The target is NADH:ubiquinone oxidoreductase from Pseudomonas, possibly a single domain of it, and the binder is an antibody Fv with a heavy chain (HC) and a light chain (LC), each chain numbered sequentially as shown.

Target sequence: MIEEQGKVTLQAMKRSAGLALMLLALSSGETWAQACLVHSQAERLDVKVCQENINIPANLFHDSFCQPQLAGQKTEVAYSQECPTGAFGVCRHAQVANMPYREHIHYYGVASDALYLKPFCEGQSKGQWITP

Starting design: VH: QVQLLESGAELARPGASVKLSCKASGYTFTNQLIQWVRQRPGQGLEWIGAIRIGNDETRYSQKFKGKATLTADTSSSTASMQLSSLASEDSAVYYCARLLPDKSYWGQGTSVTVSS VL: DIQMTQSPSSLSASLGGKVTITCKANQDIEKVVAWYQHKPGKGPRLLIYYSSILASGISSRFSGSGSGRDYSFSISNLEPEDAATYYCLQMLGYPLTFGGGTKLEIK

In silico complex, binder last:
């Protein structure tokens, strides 16, 4: 269960890093959202992450990096200016795709998932894992 | 494994409307942003607009507002484009696509021919 | 709207040669430009993204460069299958916009 949840979480994080922003900035005048809370659910999976934009162009962040495409999962996305507090871990400066884009990825829910998320953050994403 | 399958060729008279479809297959994707692009004979590629299947949010090129109407059906993973008030200038090949920052997926194209 | 001016509109080149195609944006597009190959009867094929990064499975004979408003795309060691129309596409902002295209013929 933890391994399956960790694997799906890592896959969701990789795909989340690929999608970005559009409608909230237009709805709220001239301010683009700088964060997105991504909630993915499946039969044995309930994962929440928040992606905090560092240097991704706003349209790409909203329309691409914030909209993961995960087979077999129901995914809901909420846009905001900041990530909520209460993350059990944060991958800072996570590299996104094969481009020089970075974001902070905040993880919520089951803290024991850090066993798998920290190595992925530091190895694959070249980020820095912190405990807030 | 992602494929975009477009509907078949259309032949229409001036003033009519046609509805083109684009079905995503392979995995079920609830949040896909489907883009529409056309190419008129002898011309380059033109972006028409986009729709997000999961929530029906749309964007249109100003040139195509009033001409194209984008809709989506989440249960069938299908995006559609209706072209209204057809004129000879609307004869083209129409593509649907998913345009990601580092990869793209394209339908095979749907030919629309408008003749008197 | 961001406009992309692509040059030349057509060109002809010999096998084994090299060609260069340019796109100029009317504003800084932050390297958010892709290069596509389009052949009749097929959907376009992504070659280069983010100005200079090869898409997965694309030959290193294709290359791209540029920043700000000025971008270039090159094909080296031309092969017969390179005959196609090539487009730049900016994806920094909506509406997404293509350059006018360059038709490449191999002689």
């Amino acid at each position: 269960m933890i391994e399956e949840q960790g694997k799906v979480t890592l896959q969701a994080m990789k795909r989340s890093a690929g999608l970005a922003l559009m409608l909230l900035a237009l709805s709220s005048g001239e301010t683009w959202a700088q964060a997105c809370l991504v909630h993915s659910q499946a039969e044995r999976l309930d994962v929440k992450v928040c992606q905090e934009n560092i240097n991704i162009p706003a349209n790409l962040f909203h329309d691409s990096f914030c909209q993961p495409q995960l087979a077999g999962q129901k995914t809901e996305v909420a846009y905001s200016q900041e990530c909520p507090t209460g993350a059990f871990g944060v991958c800072r400066h996570a590299q996104v795709a094969n481009m020089p884009y970075r974001e902070h990825i905040h993880y919520y829910g089951v803290a024991s998932d850090a066993l798998y998320l920290k190595p992925f953050c530091e190895g694959q994403s070249k980020g820095q894992w912190i405990t807030p | 494994q992602v494929q975009l399958l477009e509907s078949g060729a259309e032949l229409a008279r001036p003033g009519a409307s046609v509805k083109l479809s684009c079905k995503a297959s392979g995995y079920t994707f609830t949040n896909q942003l489907i883009q529409w692009v056309r190419q008129r004979p002898g011309q380059g590629l033109e972006w028409i607009g986009a729709i997000r299947i999961g929530n029906d949010e749309t964007r249109y090129s100003q040139k195509f507002k009033g001409k194209a109407t984008l809709t989506a059906d989440t249960s069938s993973s299908t995006a559609s484009m209706q072209l209204s008030s057809l004129a000879s200038e609307d004869s083209a090949v129409y593509y649907c696509a998913r345009l990601l920052p580092d990869k793209s997926y394209w339908g095979q194209g749907t030919s629309v021919t408008v003749s008197s | 709207d961001i406009q992309m001016t692509q040059s030349p509109s057509s060109l002809s080149a010999s096998l084994g040669g090299k060609v260069t195609i340019t796109c100029k944006a009317n504003q800084d597009i932050e390297k958010v430009v892709a290069w596509y190959q389009h052949k009749p009867g097929k959907g376009p094929r992504l070659l280069i993204y983010y100005s200079s990064i090869l898409a997965s499975g694309i030959s290193s004979r294709f290359s791209g460069s540029g920043s700000g408003r000025d971008y270039s795309f090159s094909i080296s060691n031309l092969e017969p299958e390179d005959a196609a129309t090539y487009y730049c596409l900016q994806m920094l902002g909506y509406p997404l916009t293509f350059g006018g295209g360059t038709k490449l013929e191999i002689k």

The complexes are predicted structures, and each verdict on binding is computed from their interfaces, not measured.

The first mutant carries two replacements in HC, L33M and R59Y. In the starting design, which is the current lead, Leu33 in CDR-H1 packs against the target's Asp63, while Arg59 in CDR-H2 has no lasting contact with the target. The prediction flags the pair for a large loss of affinity, so the lead stands. The model no longer places the mutant reliably on the target, so there are no new contacts to read. R59Y does remove a positive charge from a binder that faces an acidic Asp63, which may matter, but the two replacements cannot be separated.

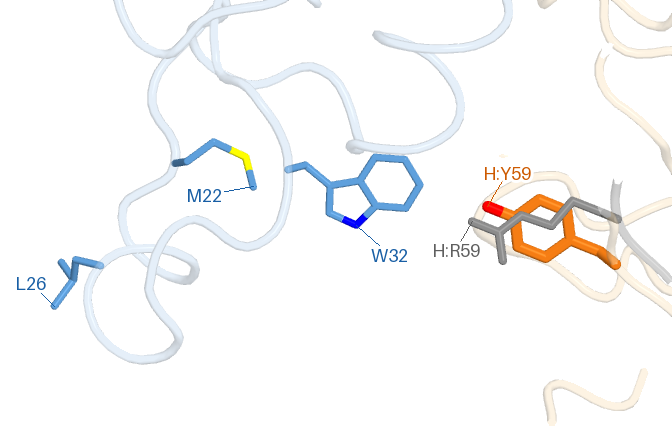
Close-up of HC R59Y, with the old side chain in gray, the new one in orange and the target's Met22, Leu26 and Trp32 in blue. Dashes in these pictures mark polar contacts in a single prediction; some don't hold up in repeat predictions, and the text doesn't count them.

The next mutant pairs E57V in HC with V32A in LC. Glu57, in CDR-H2, makes no steady contact with the target; Val32, in CDR-L1, lightly touches the target's Pro57, Leu60 and Tyr101. By the computed ranking, the pair appears to compromise binding badly, and the lead is unchanged. Again the model finds no dependable placement. V32A trims a nonpolar side chain, but the old contacts are too slight to explain so large a drop, and nothing here shows which replacement is responsible.

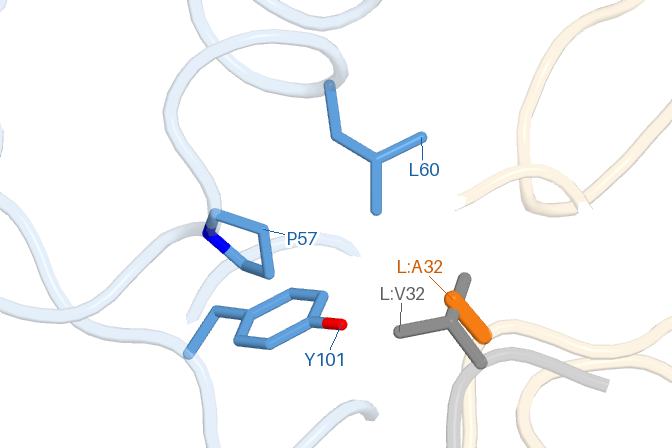
Close-up of LC V32A beside the target's Pro57, Leu60 and Tyr101.

Now a single replacement in LC, Y94N. Tyr94 sits in CDR-L3, where it packs against the target's Asn59 and Asp63 and hydrogen-bonds to Asp63. Binding with Y94N is predicted to worsen greatly, and the mutant is set aside. Asn94 has no steady contact with the target, and the whole binder shifts. HC Asn31 loses its hydrogen bond to the target's Gln67, and HC Arg52 loses both its packing on Gln67 and its hydrogen bond to the backbone of Asp63. Asparagine is smaller than tyrosine and has no aromatic ring, which probably leaves it unable to replace the lost packing.

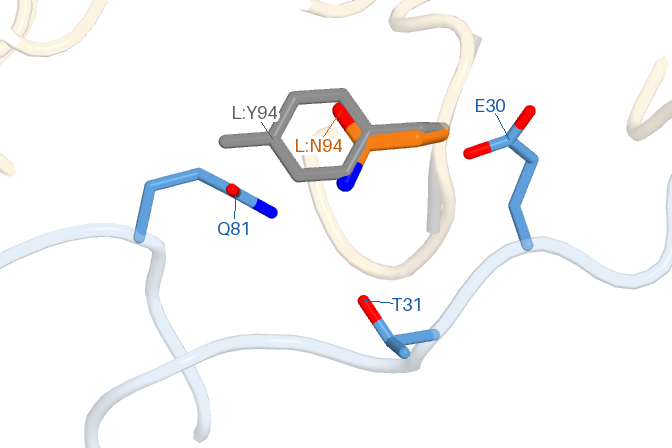
Close-up of LC Y94N, with the old binder laid onto the new pose and the target's Glu30, Thr31 and Gln81 drawn.

In HC, T30N changes a CDR-H1 residue at the edge of the interface. Thr30 lightly touches the target's Gln69, Gln73 and Thr75. Swapped into the current lead, T30N is not expected to alter binding noticeably, and the lead is kept as it was. Asn30 retains only a light touch on Thr75. Both side chains are small and polar, and neither has much contact to lose, which fits the flat result.

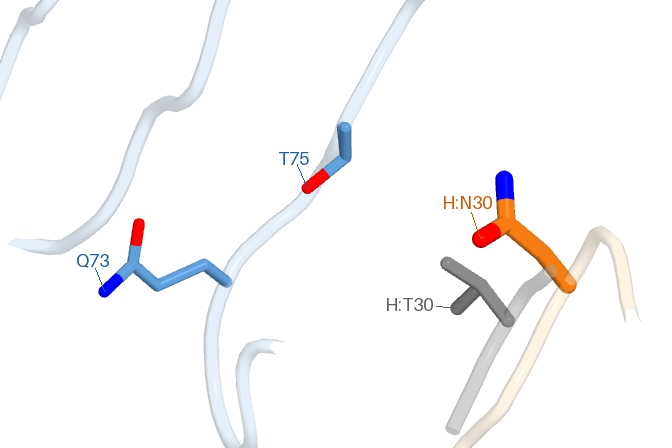
Close-up of HC T30N near the target's Gln73 and Thr75.

Another double mutant joins R98V in HC to Y49A in LC. Arg98, in CDR-H3, only grazes the target's Gln69; Tyr49, a framework residue, packs on the target's Met99. The prediction flags a plain loss of affinity, and the lead stays. Neither new side chain keeps a steady contact, although HC Gln32 gains a hydrogen bond to the target's Gln69. Exchanging an aromatic ring for alanine's methyl group at Met99 is a likely contributor, but the pairing leaves the shares unsettled.

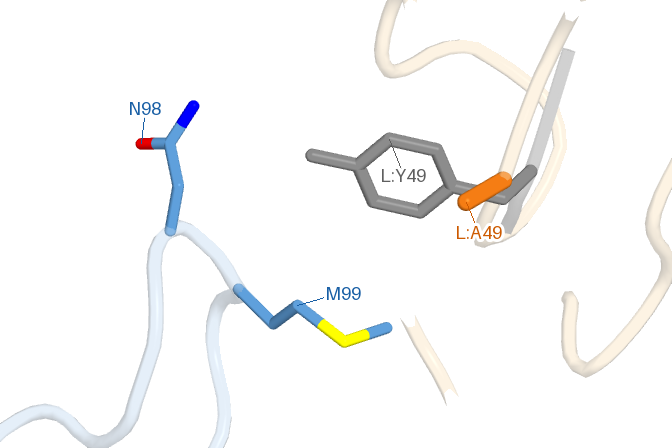
Close-up of LC Y49A near the target's Asn98 and Met99.

The following mutant brings back T30N and adds P101I, both in HC. Thr30 has the light touches already described, and Pro101, in CDR-H3, packs on the target's Ser64, Phe65 and Met99. This pair appears to boost predicted binding, and the mutant becomes the current lead with both replacements carried forward. The pose shifts. Asn30 now pairs backbone to backbone with Thr75 and packs on Glu76, while Ile101 packs on Phe65 and Met99 and forms a hydrogen bond from its backbone to Ser64. HC Phe29 leaves Gln69 for Gln67, Pro68 and Thr75. The hydrogen bonds from HC Asn31 to Gln67 and from HC Arg52 to the backbone of Asp63 are lost. Since T30N alone was neutral, the gain probably depends on P101I, whose nonpolar side chain suits Phe65 and Met99, or on the two together.

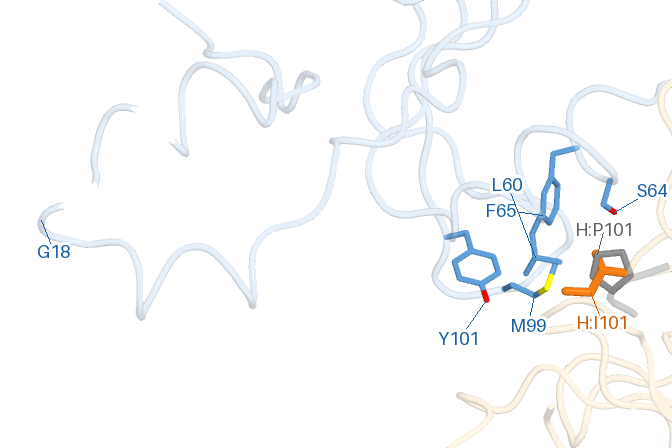
Close-up of HC P101I among the target's Gly18, Leu60, Ser64, Phe65, Met99 and Tyr101.

L33I returns to HC position 33 in CDR-H1. In the current lead, Leu33 packs on the target's Asp63 and its backbone hydrogen-bonds to Gln67. Binding with L33I is predicted to worsen, and the lead is retained. Ile33 packs on both Asp63 and Gln67 but lacks the backbone hydrogen bond. HC Asn31 gains a hydrogen bond to the backbone of Cys66, while HC Phe29, Asp102 and Tyr105 lose packing on Pro68, Ala97 and Gln69 respectively. Leucine and isoleucine match in size and polarity, so the cost more likely reflects these lost contacts than a change in chemistry.

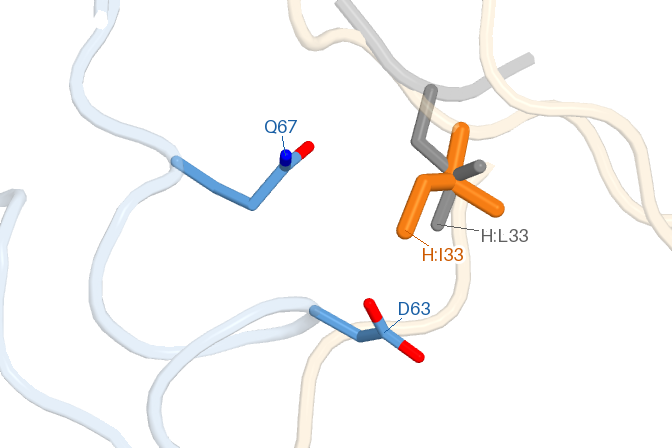
Close-up of HC L33I beside the target's Asp63 and Gln67.

T28I alters another HC residue of CDR-H1. Thr28 pairs through its backbone with the target's Gln73 and Thr75 and packs on Lys74. Swapped into the current lead, T28I leaves predicted binding about where it was, and it is not carried forward. Ile28 keeps only the backbone pairing with Thr75. HC Phe29 loses its packing on Pro68 and Val77, while HC Asn31 gains a hydrogen bond to the backbone of Cys66. The side chain at position 28 seems to contribute little.

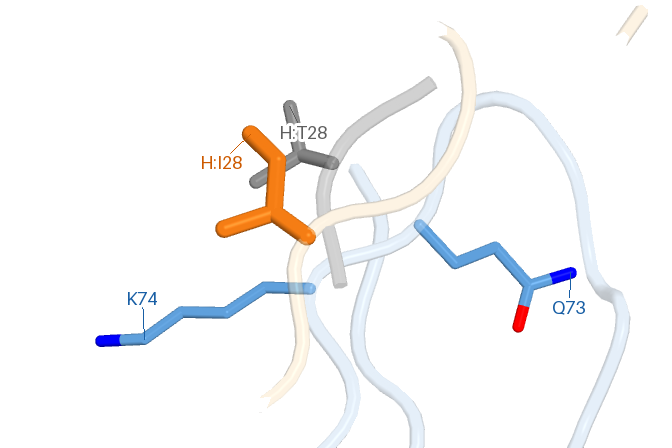
Close-up of HC T28I near the target's Gln73 and Lys74.

T28E is now paired with I101T, both in HC. Thr28 has the contacts just given; Ile101 packs on the target's Phe65 and Met99 and hydrogen-bonds through its backbone to Ser64. The prediction flags a loss of affinity, and the lead remains. Glu28 still packs on Lys74 and pairs with Thr75 through the backbone. Thr101 keeps the backbone hydrogen bond to Ser64, adds one from its side chain, and packs on Met99 but no longer on Phe65. Threonine is smaller and more polar than isoleucine, a plausible handicap beside Phe65, though T28E may share the blame.

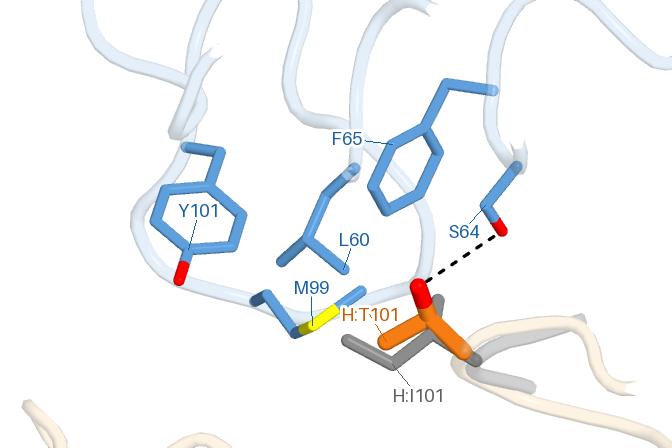
Close-up of HC I101T among the target's Leu60, Ser64, Phe65, Met99 and Tyr101.

One position along CDR-H3, D102W replaces an acidic HC residue. Asp102 packs only on the target's Ala97. In the computed comparison, D102W appears to boost binding, and this mutant becomes the current lead, keeping T30N and P101I. Trp102 packs on Ser64, Phe65, Val96, Ala97 and Met99. A large aromatic side chain likely suits this mostly nonpolar patch better than a small charged one.

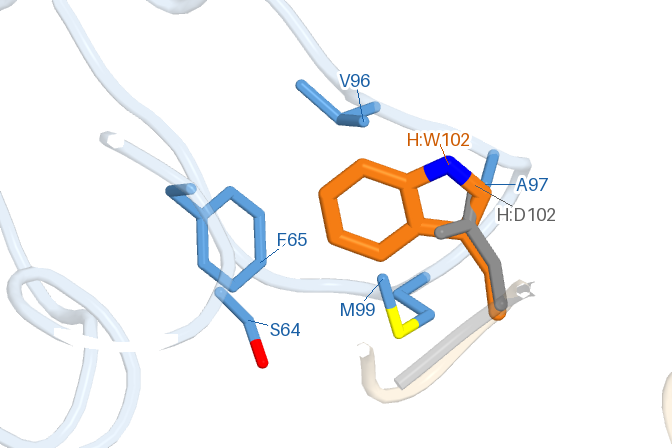
Close-up of HC D102W against the target's Ser64, Phe65, Val96, Ala97 and Met99.

Two HC replacements come next, N31L in CDR-H1 and W102F in CDR-H3. Asn31 hydrogen-bonds through its backbone to the target's Gln67, packs on Val77 and Tyr79, and hydrogen-bonds to Tyr79; Trp102 has the five contacts just listed. Binding with the pair is predicted to hold, and the lead is not replaced. Leu31 keeps everything but the hydrogen bond to Tyr79, which HC Arg52 now makes instead. Phe102 touches the same five residues as tryptophan. Both are large and aromatic, which may be why the exchange is tolerated.

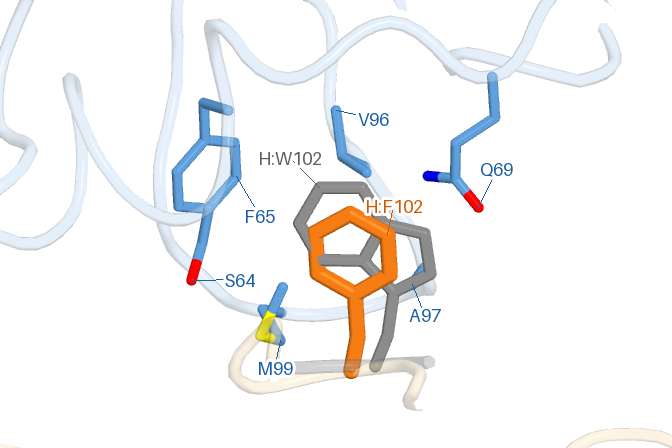
Close-up of HC W102F against the target's Ser64, Phe65, Gln69, Val96, Ala97 and Met99.

In LC, G93N adds a side chain to CDR-L3, where Gly93 lightly touches the target's Asn59. Swapped into the current lead, G93N is not expected to change binding appreciably, and the lead stays. Asn93 touches Asn59 just as lightly, so the added polar group seems to find no new partner.

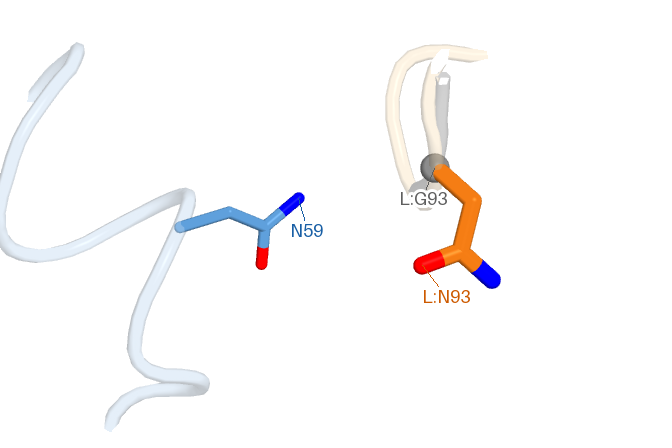
Close-up of LC G93N beside the target's Asn59.

F29S removes an aromatic ring from HC CDR-H1. Phe29 packs on the target's Gln67, Pro68, Thr75 and Val77. The prediction flags little or no effect on affinity, and the lead is unchanged. Ser29 still packs on Pro68 and Thr75 and hydrogen-bonds to the backbone of Thr75. HC Tyr27 gains packing on Pro68 and HC Asn31 a hydrogen bond to the backbone of Cys66, while LC Tyr94 loses its hydrogen bond to Asp63. The new polar contacts may offset the lost aromatic packing.

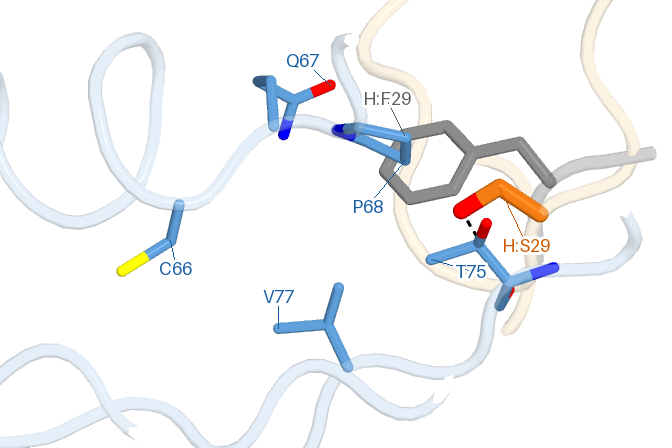
Close-up of HC F29S among the target's Cys66, Gln67, Pro68, Thr75 and Val77.

R98Y takes up HC position 98 in CDR-H3 again. In the current lead, Arg98 hydrogen-bonds to the target's Gln67. On the computed ranking, R98Y appears neutral, and the lead stays in place. Tyr98 also hydrogen-bonds to Gln67, so either polar side chain seems to serve. Elsewhere, HC Asn31 gains a hydrogen bond to the backbone of Cys66, and LC Tyr94 loses its own to Asp63.

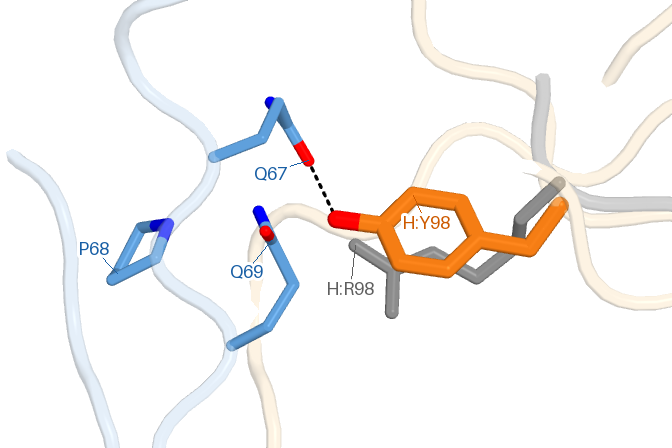
Close-up of HC R98Y near the target's Gln67, Pro68 and Gln69.

The best design overall is therefore the D102W mutant, which differs from the start by T30N, P101I and D102W in HC and is predicted to bind far better.

Final design: VH: QVQLLESGAELARPGASVKLSCKASGYTFNNQLIQWVRQRPGQGLEWIGAIRIGNDETRYSQKFKGKATLTADTSSSTASMQLSSLASEDSAVYYCARLLIWKSYWGQGTSVTVSS VL: DIQMTQSPSSLSASLGGKVTITCKANQDIEKVVAWYQHKPGKGPRLLIYYSSILASGISSRFSGSGSGRDYSFSISNLEPEDAATYYCLQMLGYPLTFGGGTKLEIK

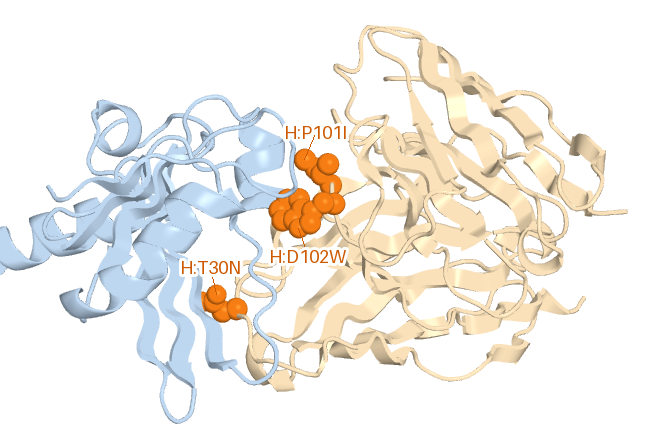
The whole final complex, with the target in pale blue, the binder in pale orange and the side chains that differ from the start as orange spheres.

What this target wants, as far as the predictions go, is a nonpolar CDR-H3 tip against Ser64, Phe65, Val96, Ala97 and Met99. They favor a large aromatic residue at HC 102, where tryptophan and phenylalanine both serve, and isoleucine at HC 101, with threonine a doubtful choice because it was tried only alongside T28E. They favor leucine at HC 33: isoleucine is worse, and methionine fared badly in a pair. They also favor tyrosine at LC 94, facing Asn59 and Asp63, over the smaller asparagine. In the final model, HC Arg52 and Arg59 form salt bridges with the acidic Asp63, which argues for keeping positive charge there, though neither was tested alone. LC Tyr49 packs on Ala97 and Met99 and is best left aromatic, again with the doubt of a paired test. HC positions 28, 29, 30 and 98 and LC 93 look more forgiving, at least for the single replacements tried. The things to avoid are an acidic residue at HC 102, shrinking LC Tyr94, and disturbing HC Leu33.